The target is bacterial phosphopantetheine adenylyltransferase.

Target sequence: MTKAVFPGTFDPIHFGHIDIARRAAEMFDEVIIAVYDKPLKNLVFGAEQRLALVRESFAEDPKIKVVPFSGLVVEFCRAVNAQVIVRGLRVFSDFEHEFRMAHANRRLAPDIETMLFITQEQHTFLSSTTVREIASLGGDIRTMVPPHVERALNDQFNASADGRDGRHVTSLRD

Starting nanobody, numbered sequentially along the chain: DVQLQESGGGLVQAGGSLRLSCAASGSLHAFDPLGWWRQAPGKEREFVARIDDKGDTLLADSVKGRFTISIDSAENTLALQMNRLKPEDTAVYYCFAFKDDIYWGQGTQVTVSS

Backbone model:
């Protein structure tokens, strides 16, 4: 059985992530979406919310499993017997960052490969940061995220009263 | 629903041995992989060992040659045989199983005195 791990914060998950995960599921017997459960400040959603949003997005995808994790990705891959880390590549600046991370992971675990999926053209502008920013300004995100994610974002920013965003938006890797 | 319960922890002198067991509410053969993690005070949880559905094992470098992971099919238990224990092995040890989701046990304390 071939297994791949797709790690990320997913704050929130968007159609770019979903596309990559499903394309990876055509190449591997199992894809494990590993949702970071600890590490980042200034997130819109708590770890349990992010995990639930990802799980609902893949409810009809039997080859895609969604679990929380923390710590080194390569150690997690070894623990679940996964051979490949899956990441997305949207623009050239993503490549430099992903190259550095892949290089570091290979030094820690030379038996684990990183595979970069080039995002489809219609998802070139998608990032979790862009989704959060547009949603916080009352913009239409229906073409960026599934309906359940749209509802969660709208609830979060409407609960912040009068359009005020009570959260600090940060630029994060997807 | 999967429940995992560890046993066999305790206090042991350096150089001693312990055998940890993990019992599951369902068949252990349903999981790929099964394993052990540990968490020392003030540290992150770290990988110890895993065994896959073909019986292939992987151990962390820090325990290789001292620890052995196995499945006892007759007892439906996952075991960790820990030999030549060191104070650095002191931690809470967690049973780990993967199928559709991650399942953790409650943990068992291992304390190695010098």
């Amino acid at each position: 059985m071939t297994k791949a791990v797709f790690p990320g914060t997913f704050d929130p998950i968007h159609f770019g992530h979903i596309d990559i995960a499903r394309r990876a599921a055509e190449m591997f017997d199992e894809v494990i979406i590993a949702v970071y459960d600890k590490p980042l400040k200034n997130l819109v959603f708590g770890a349990e919310q992010r995990l639930a949003l990802v799980r609902e997005s893949f409810a009809e995808d039997p080859k895609i499993k969604v679990v929380p994790f923390s710590g080194l990705v390569v150690e997690f891959c070894r623990a679940v017997n996964a051979q490949v880390i899956v990441r997305g590549l949207r623009v050239f600046s993503d490549f430099e960052h992903e190259f550095r991370m892949a290089h570091a992971n290979r030094r820690l675990a030379p038996d684990i490969e990183t595979m970069l999926f080039i995002t489809q053209e219609q998802h070139t502008f998608l990032s979790s940061t862009t989704v959060r920013e547009i949603a916080s300004l009352g913009g239409d995100i229906r073409t960026m995220v599934p309906p359940h994610v749209e509802r969660a974002l709208n609830d979060q920013f409407n609960a912040s009263a009068d359009g005020r965003d009570g959260r600090h938006v940060t630029s994060l890797r997807d | 629903d999967v429940q995992l319960q560890e046993s066999g922890g305790g206090l042991v002198q350096a150089g001693g041995s312990l055998r940890l067991s993990c019992a599951a509410s369902g068949s252990l053969h349903a999981f790929d992989p099964l394993g052990w993690w540990r968490q020392a005070p003030g540290k992150e949880r770290e990988f110890v060992a895993r065994i896959d559905d073909k019986g292939d094992t992987l151990l962390a470098d820090s325990v290789k040659g001292r620890f052995t992971i196995s499945i006892d099919s007759a007892e439906n238990t996952l075991a960790l045989q820990m030999n030549r224990l060191k104070p650095e092995d002191t931690a809470v040890y967690y049973c780990f199983a993967f199928k559709d989701d991650i399942y953790w046990g409650q943990g068992t304390q291992v304390t190695v005195s010098s």

All structures and binding effects described here are computed predictions, not measurements.

As long as D100->L is included, the binder is predicted to fall far behind the starting design, which serves as the template. D100, in the binder's CDR3, lies against target K65 and forms a salt bridge with it. Leucine cannot pair with that charge, and the mutant has no reliable placement on the target.

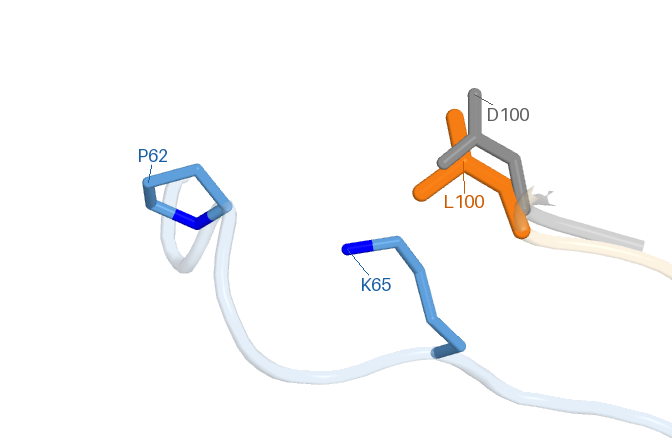
D100->L overlaid on the template's pose near target P62 and K65, with the old side chain gray, the new one orange and target residues blue. Only one of the repeated predictions is pictured each time, with dashes for its possible hydrogen bonds; the text counts only contacts that most of the models share.

It seems that D32->S, placed in the template, is unfavorable to predicted binding. D32 in CDR1 holds target K3 through a salt bridge and a backbone hydrogen bond. The uncharged serine only grazes K3, and binder F98 also loses its contact with target K65.

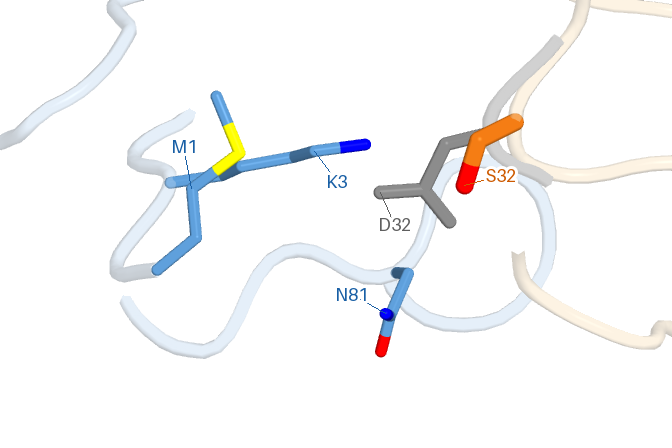
D32->S with target M1, K3 and N81.

The computed effect of R50->L on binding is strongly negative. R50 in CDR2 hydrogen-bonds to the backbone of target R78 and to target N81, which it also rests against. Leucine has neither the reach nor the side-chain donors for this, which may be why no dependable binding pose emerges.

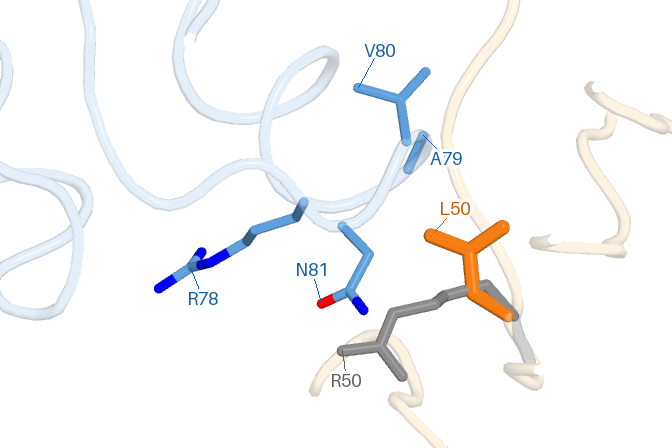
R50->L overlaid on the template's pose, with target R78, A79, V80 and N81.

For D100->Y, predicted affinity is severely compromised. Tyrosine can hydrogen-bond, but it is bulky and neutral, so it cannot reproduce the aspartate's salt bridge to target K65. The mutant's position is too uncertain for new contacts to be described.

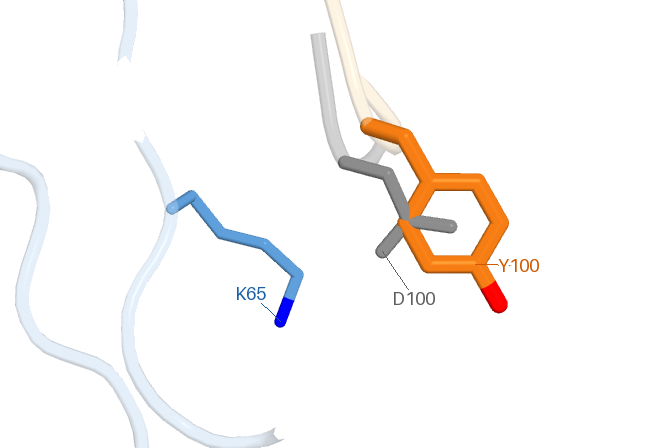
D100->Y with target K65.

Against the target, the D32->E mutant is predicted to perform better than the template. Glutamate keeps the salt bridge and backbone hydrogen bond to target K3 and adds a hydrogen bond to target N81. Binder D52 loses its own bond to N81, and binder D100 now sits near the like charge of target E30. Longer reach with the same charge apparently outweighs these costs, and E32 joins the template.

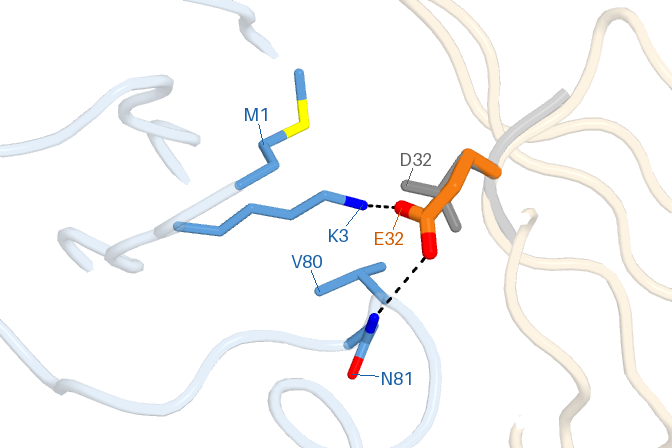
D32->E with target M1, K3, V80 and N81.

With D101->G included, the binder is expected to underperform the template. D101 in CDR3 forms a salt bridge with target R55, whereas glycine merely brushes target V67. The neighboring binder D100 is relieved of its closeness to target E30 but loses its bridge to target K65, so the loop's charge pairing suffers beyond the edited site.

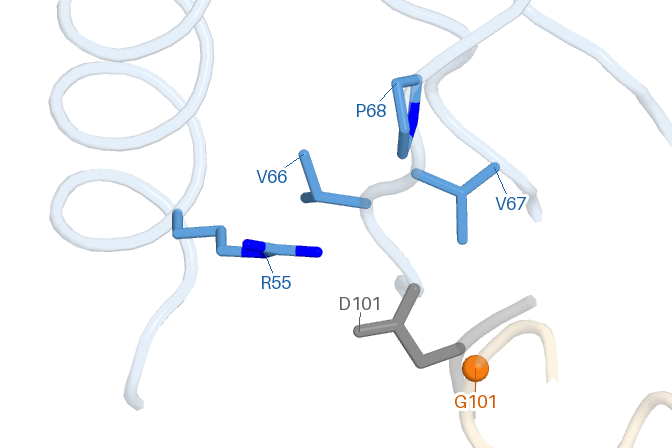
D101->G with target R55, V66, V67 and P68.

D100->M, placed in the template, seems highly unfavorable to modelled binding. Methionine still lies against target K65 and removes the like-charge pairing with target E30, but it gives up the salt bridge. This suggests that touching K65 is a poor substitute for complementing its charge.

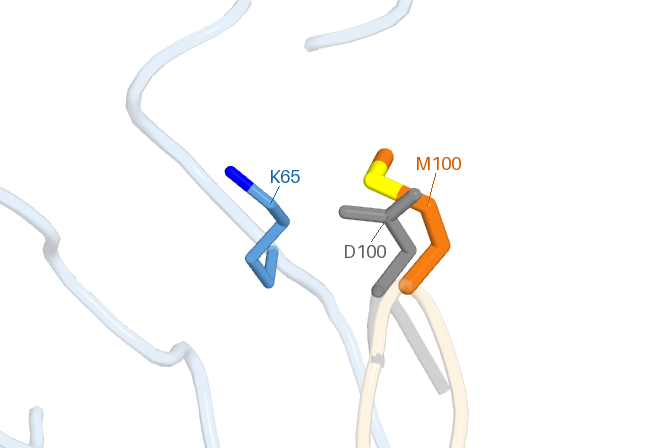
D100->M with target K65.

The predicted effect of D100->W on binding is strongly negative. Tryptophan leans on target K65, and binder K99 gains a backbone hydrogen bond to the same residue, yet neither appears to repay the lost salt bridge. Aliphatic and aromatic replacements fare alike here, which points to the missing charge.

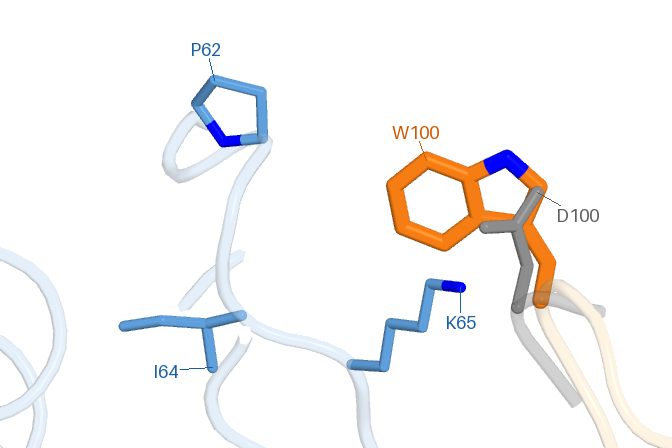
D100->W with target P62, I64 and K65.

For D101->V, computed affinity is sharply reduced. The salt bridge to target R55 gives way to glancing contact with target R55 and V67. Although V67 is hydrophobic, the short, branched valine seems to gain little from having it nearby.

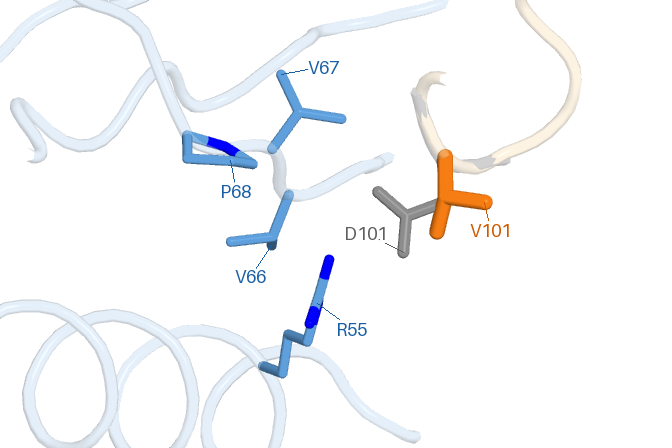
D101->V with target R55, V66, V67 and P68.

Against the target, the D101->L mutant is predicted to perform far worse than the template. The longer leucine also only skims target R55 and V67, while binder D100 no longer rests on target K65 or sits close to target E30. Loss of the R55 salt bridge is common to glycine, valine and leucine, and is the likeliest cause.

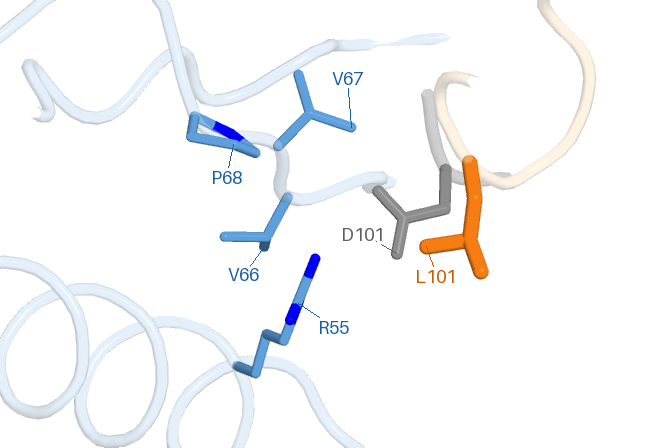
D101->L with target R55, V66, V67 and P68.

When R50->L is included again, now alongside E32, the binder is expected to trail the template by a wide margin. Leucine cannot supply the arginine's hydrogen bonds to target N81 and the R78 backbone, and again no trustworthy pose results. The bond from binder E32 to N81 evidently does not make R50 dispensable.

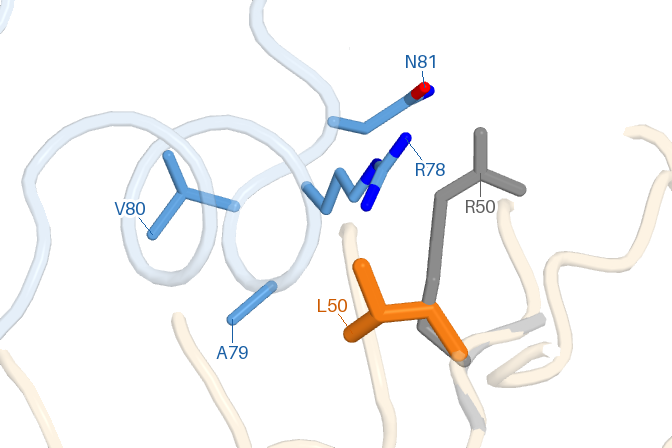
R50->L overlaid on the E32 template's pose, with target R78, A79, V80 and N81.

It seems that D56->S is inconsequential for predicted binding. Neither aspartate nor serine at this CDR2 position keeps a consistent contact with the target. A salt bridge between binder E44 and target K38, also seen in the starting design, reappears without clear benefit. The template keeps D56.

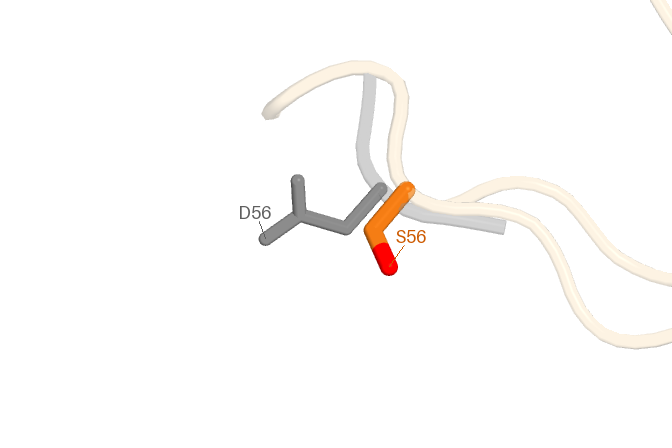
D56->S, with no target residue near enough to draw.

The modelled effect of P33->R on binding is strongly negative. P33 in CDR1 sits against target V80 and N81, while the arginine mutant cannot be placed with any certainty. A long, positive side chain may fit poorly in a spot that holds a compact ring.

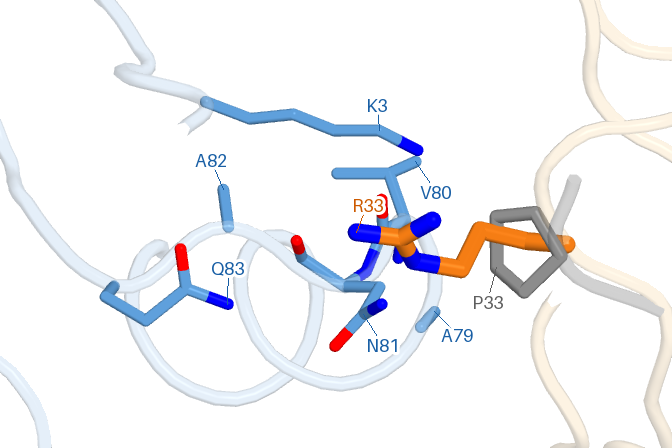
P33->R overlaid on the template's pose, with target K3 and A79 through Q83.

For P33->T, predicted affinity is improved. Threonine retains proline's contact with target V80, though not with N81, and adds a hydrogen bond to the backbone of target A79. Binder R50 now touches A79, and binder D52 recovers its bond to N81. Binder E32 loses its hydrogen bonds to target K3 and N81 and comes near the like charge of target E30. On balance, a small side chain that can both pack and hydrogen-bond seems to suit this helix end, and T33 is carried forward.

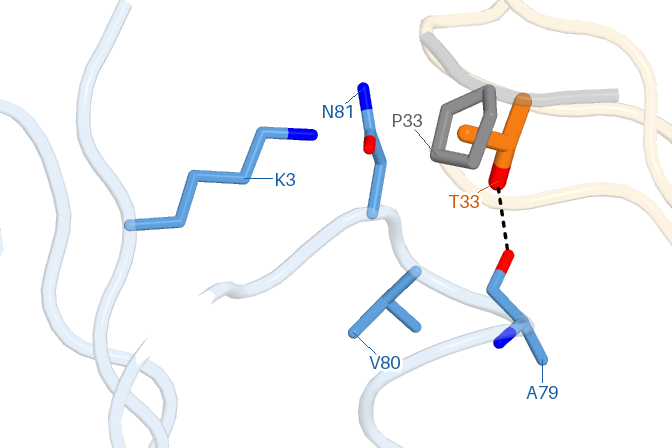
P33->T with target K3, A79, V80 and N81.

Against the target, the L58->T mutant is computed to perform far worse than the template. L58 in CDR2 lies against target R78, whose long side chain offers nonpolar surface as well as charge. Threonine makes no lasting contact, probably because it is too short. Binder D100 also ceases to sit near target E30, with no evident compensation.

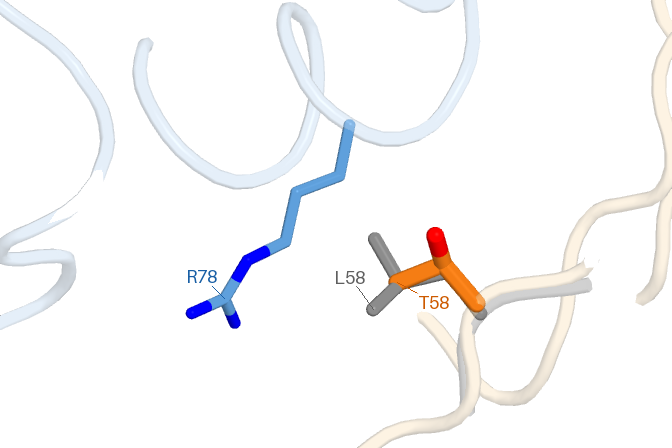
L58->T with target R78.

As long as F98->V is included, the binder is predicted to fall well short of the template. F98 in CDR3 covers target I32 and V80, a hydrophobic patch spanning a strand and a helix. Valine is presumably too small to bridge it, and the mutant yields no reliable pose.

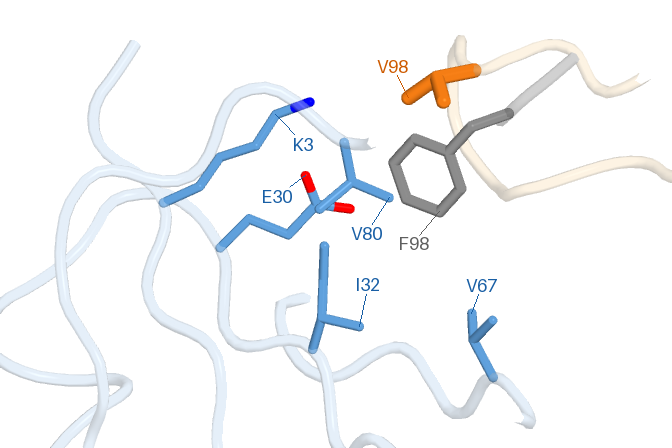
F98->V with target K3, E30, I32, V67 and V80.

K99->G, placed in the template, appears favorable to predicted binding. K99 in CDR3 has no stable target contact, whereas glycine makes a backbone hydrogen bond to target K65. Binder E32 gains a salt bridge to K65, and binder D100 no longer presses on K65 or lies near target E30. Glycine's flexibility may let the loop settle differently, and removing a positive charge near K65 may also help. G99 enters the template.

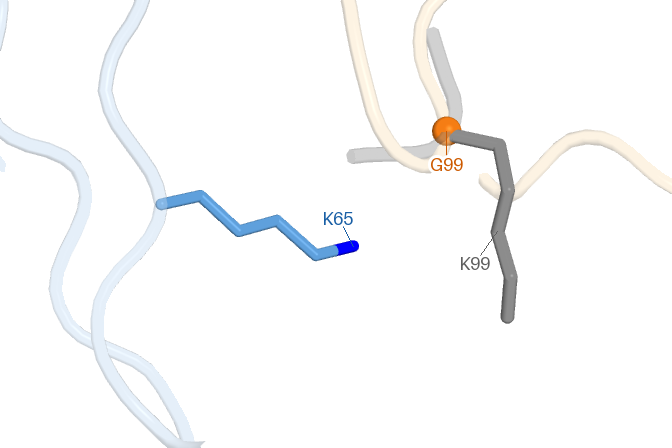
K99->G with target K65.

The expected effect of G99->E on binding is negative. Glutamate preserves the backbone hydrogen bond to target K65 and even adds a salt bridge to it, so the contacts do not explain the result. The loop may simply need glycine's backbone freedom. The template keeps G99.

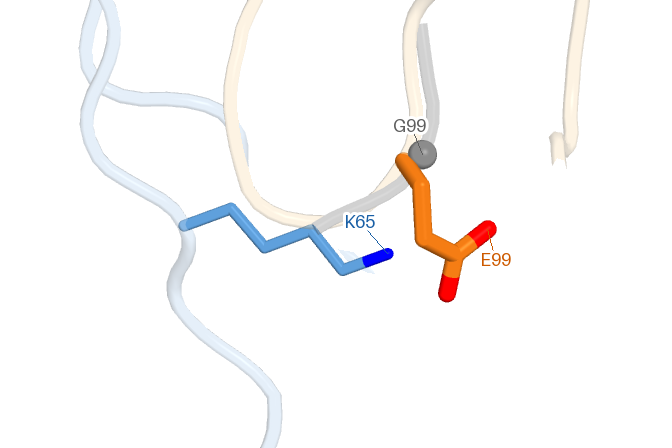
G99->E with target K65.

The best design is D32->E + P33->T + K99->G, predicted to bind far better than the starting nanobody and modelled with a confident interface.

Final sequence: DVQLQESGGGLVQAGGSLRLSCAASGSLHAFETLGWWRQAPGKEREFVARIDDKGDTLLADSVKGRFTISIDSAENTLALQMNRLKPEDTAVYYCFAFGDDIYWGQGTQVTVSS

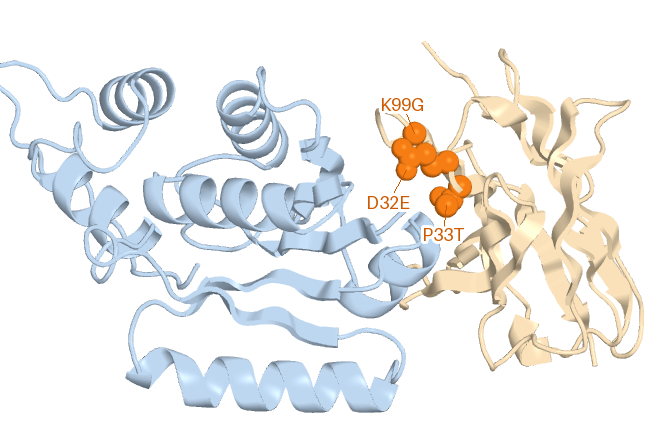
The final complex, with the target pale blue, the binder pale orange and the side chains that differ from the start as orange spheres.

The predictions favor a binder that meets this target's basic residues with acidic side chains: glutamate at binder position 32 for target K3 and K65, and aspartate at 101 for target R55. Aspartate is also preferred at binder position 100, although its replacements all precede K99->G and it is not among the final design's steady contacts.

Along target R78 to N81, the favored binder residues are a compact hydrogen-bonding threonine at 33, arginine at 50 with its long reach and donors, and leucine at 58 for nonpolar contact. Target I32 and V80 appear to want a large hydrophobic partner such as binder F98, with glycine beside it at 99. Binder W37, F47, F96 and I102 cover more of the target's E75 to A79 stretch and V67, while binder E44 and D52 pair with target K38 and N81, but no edit tests these positions.

The predictions argue against neutral replacements for the binder's acids at 32, 100 and 101, smaller side chains at 50, 58 and 98, and arginine at 33. They also disfavor glutamate in place of binder G99, where an added salt bridge comes with weaker predicted binding.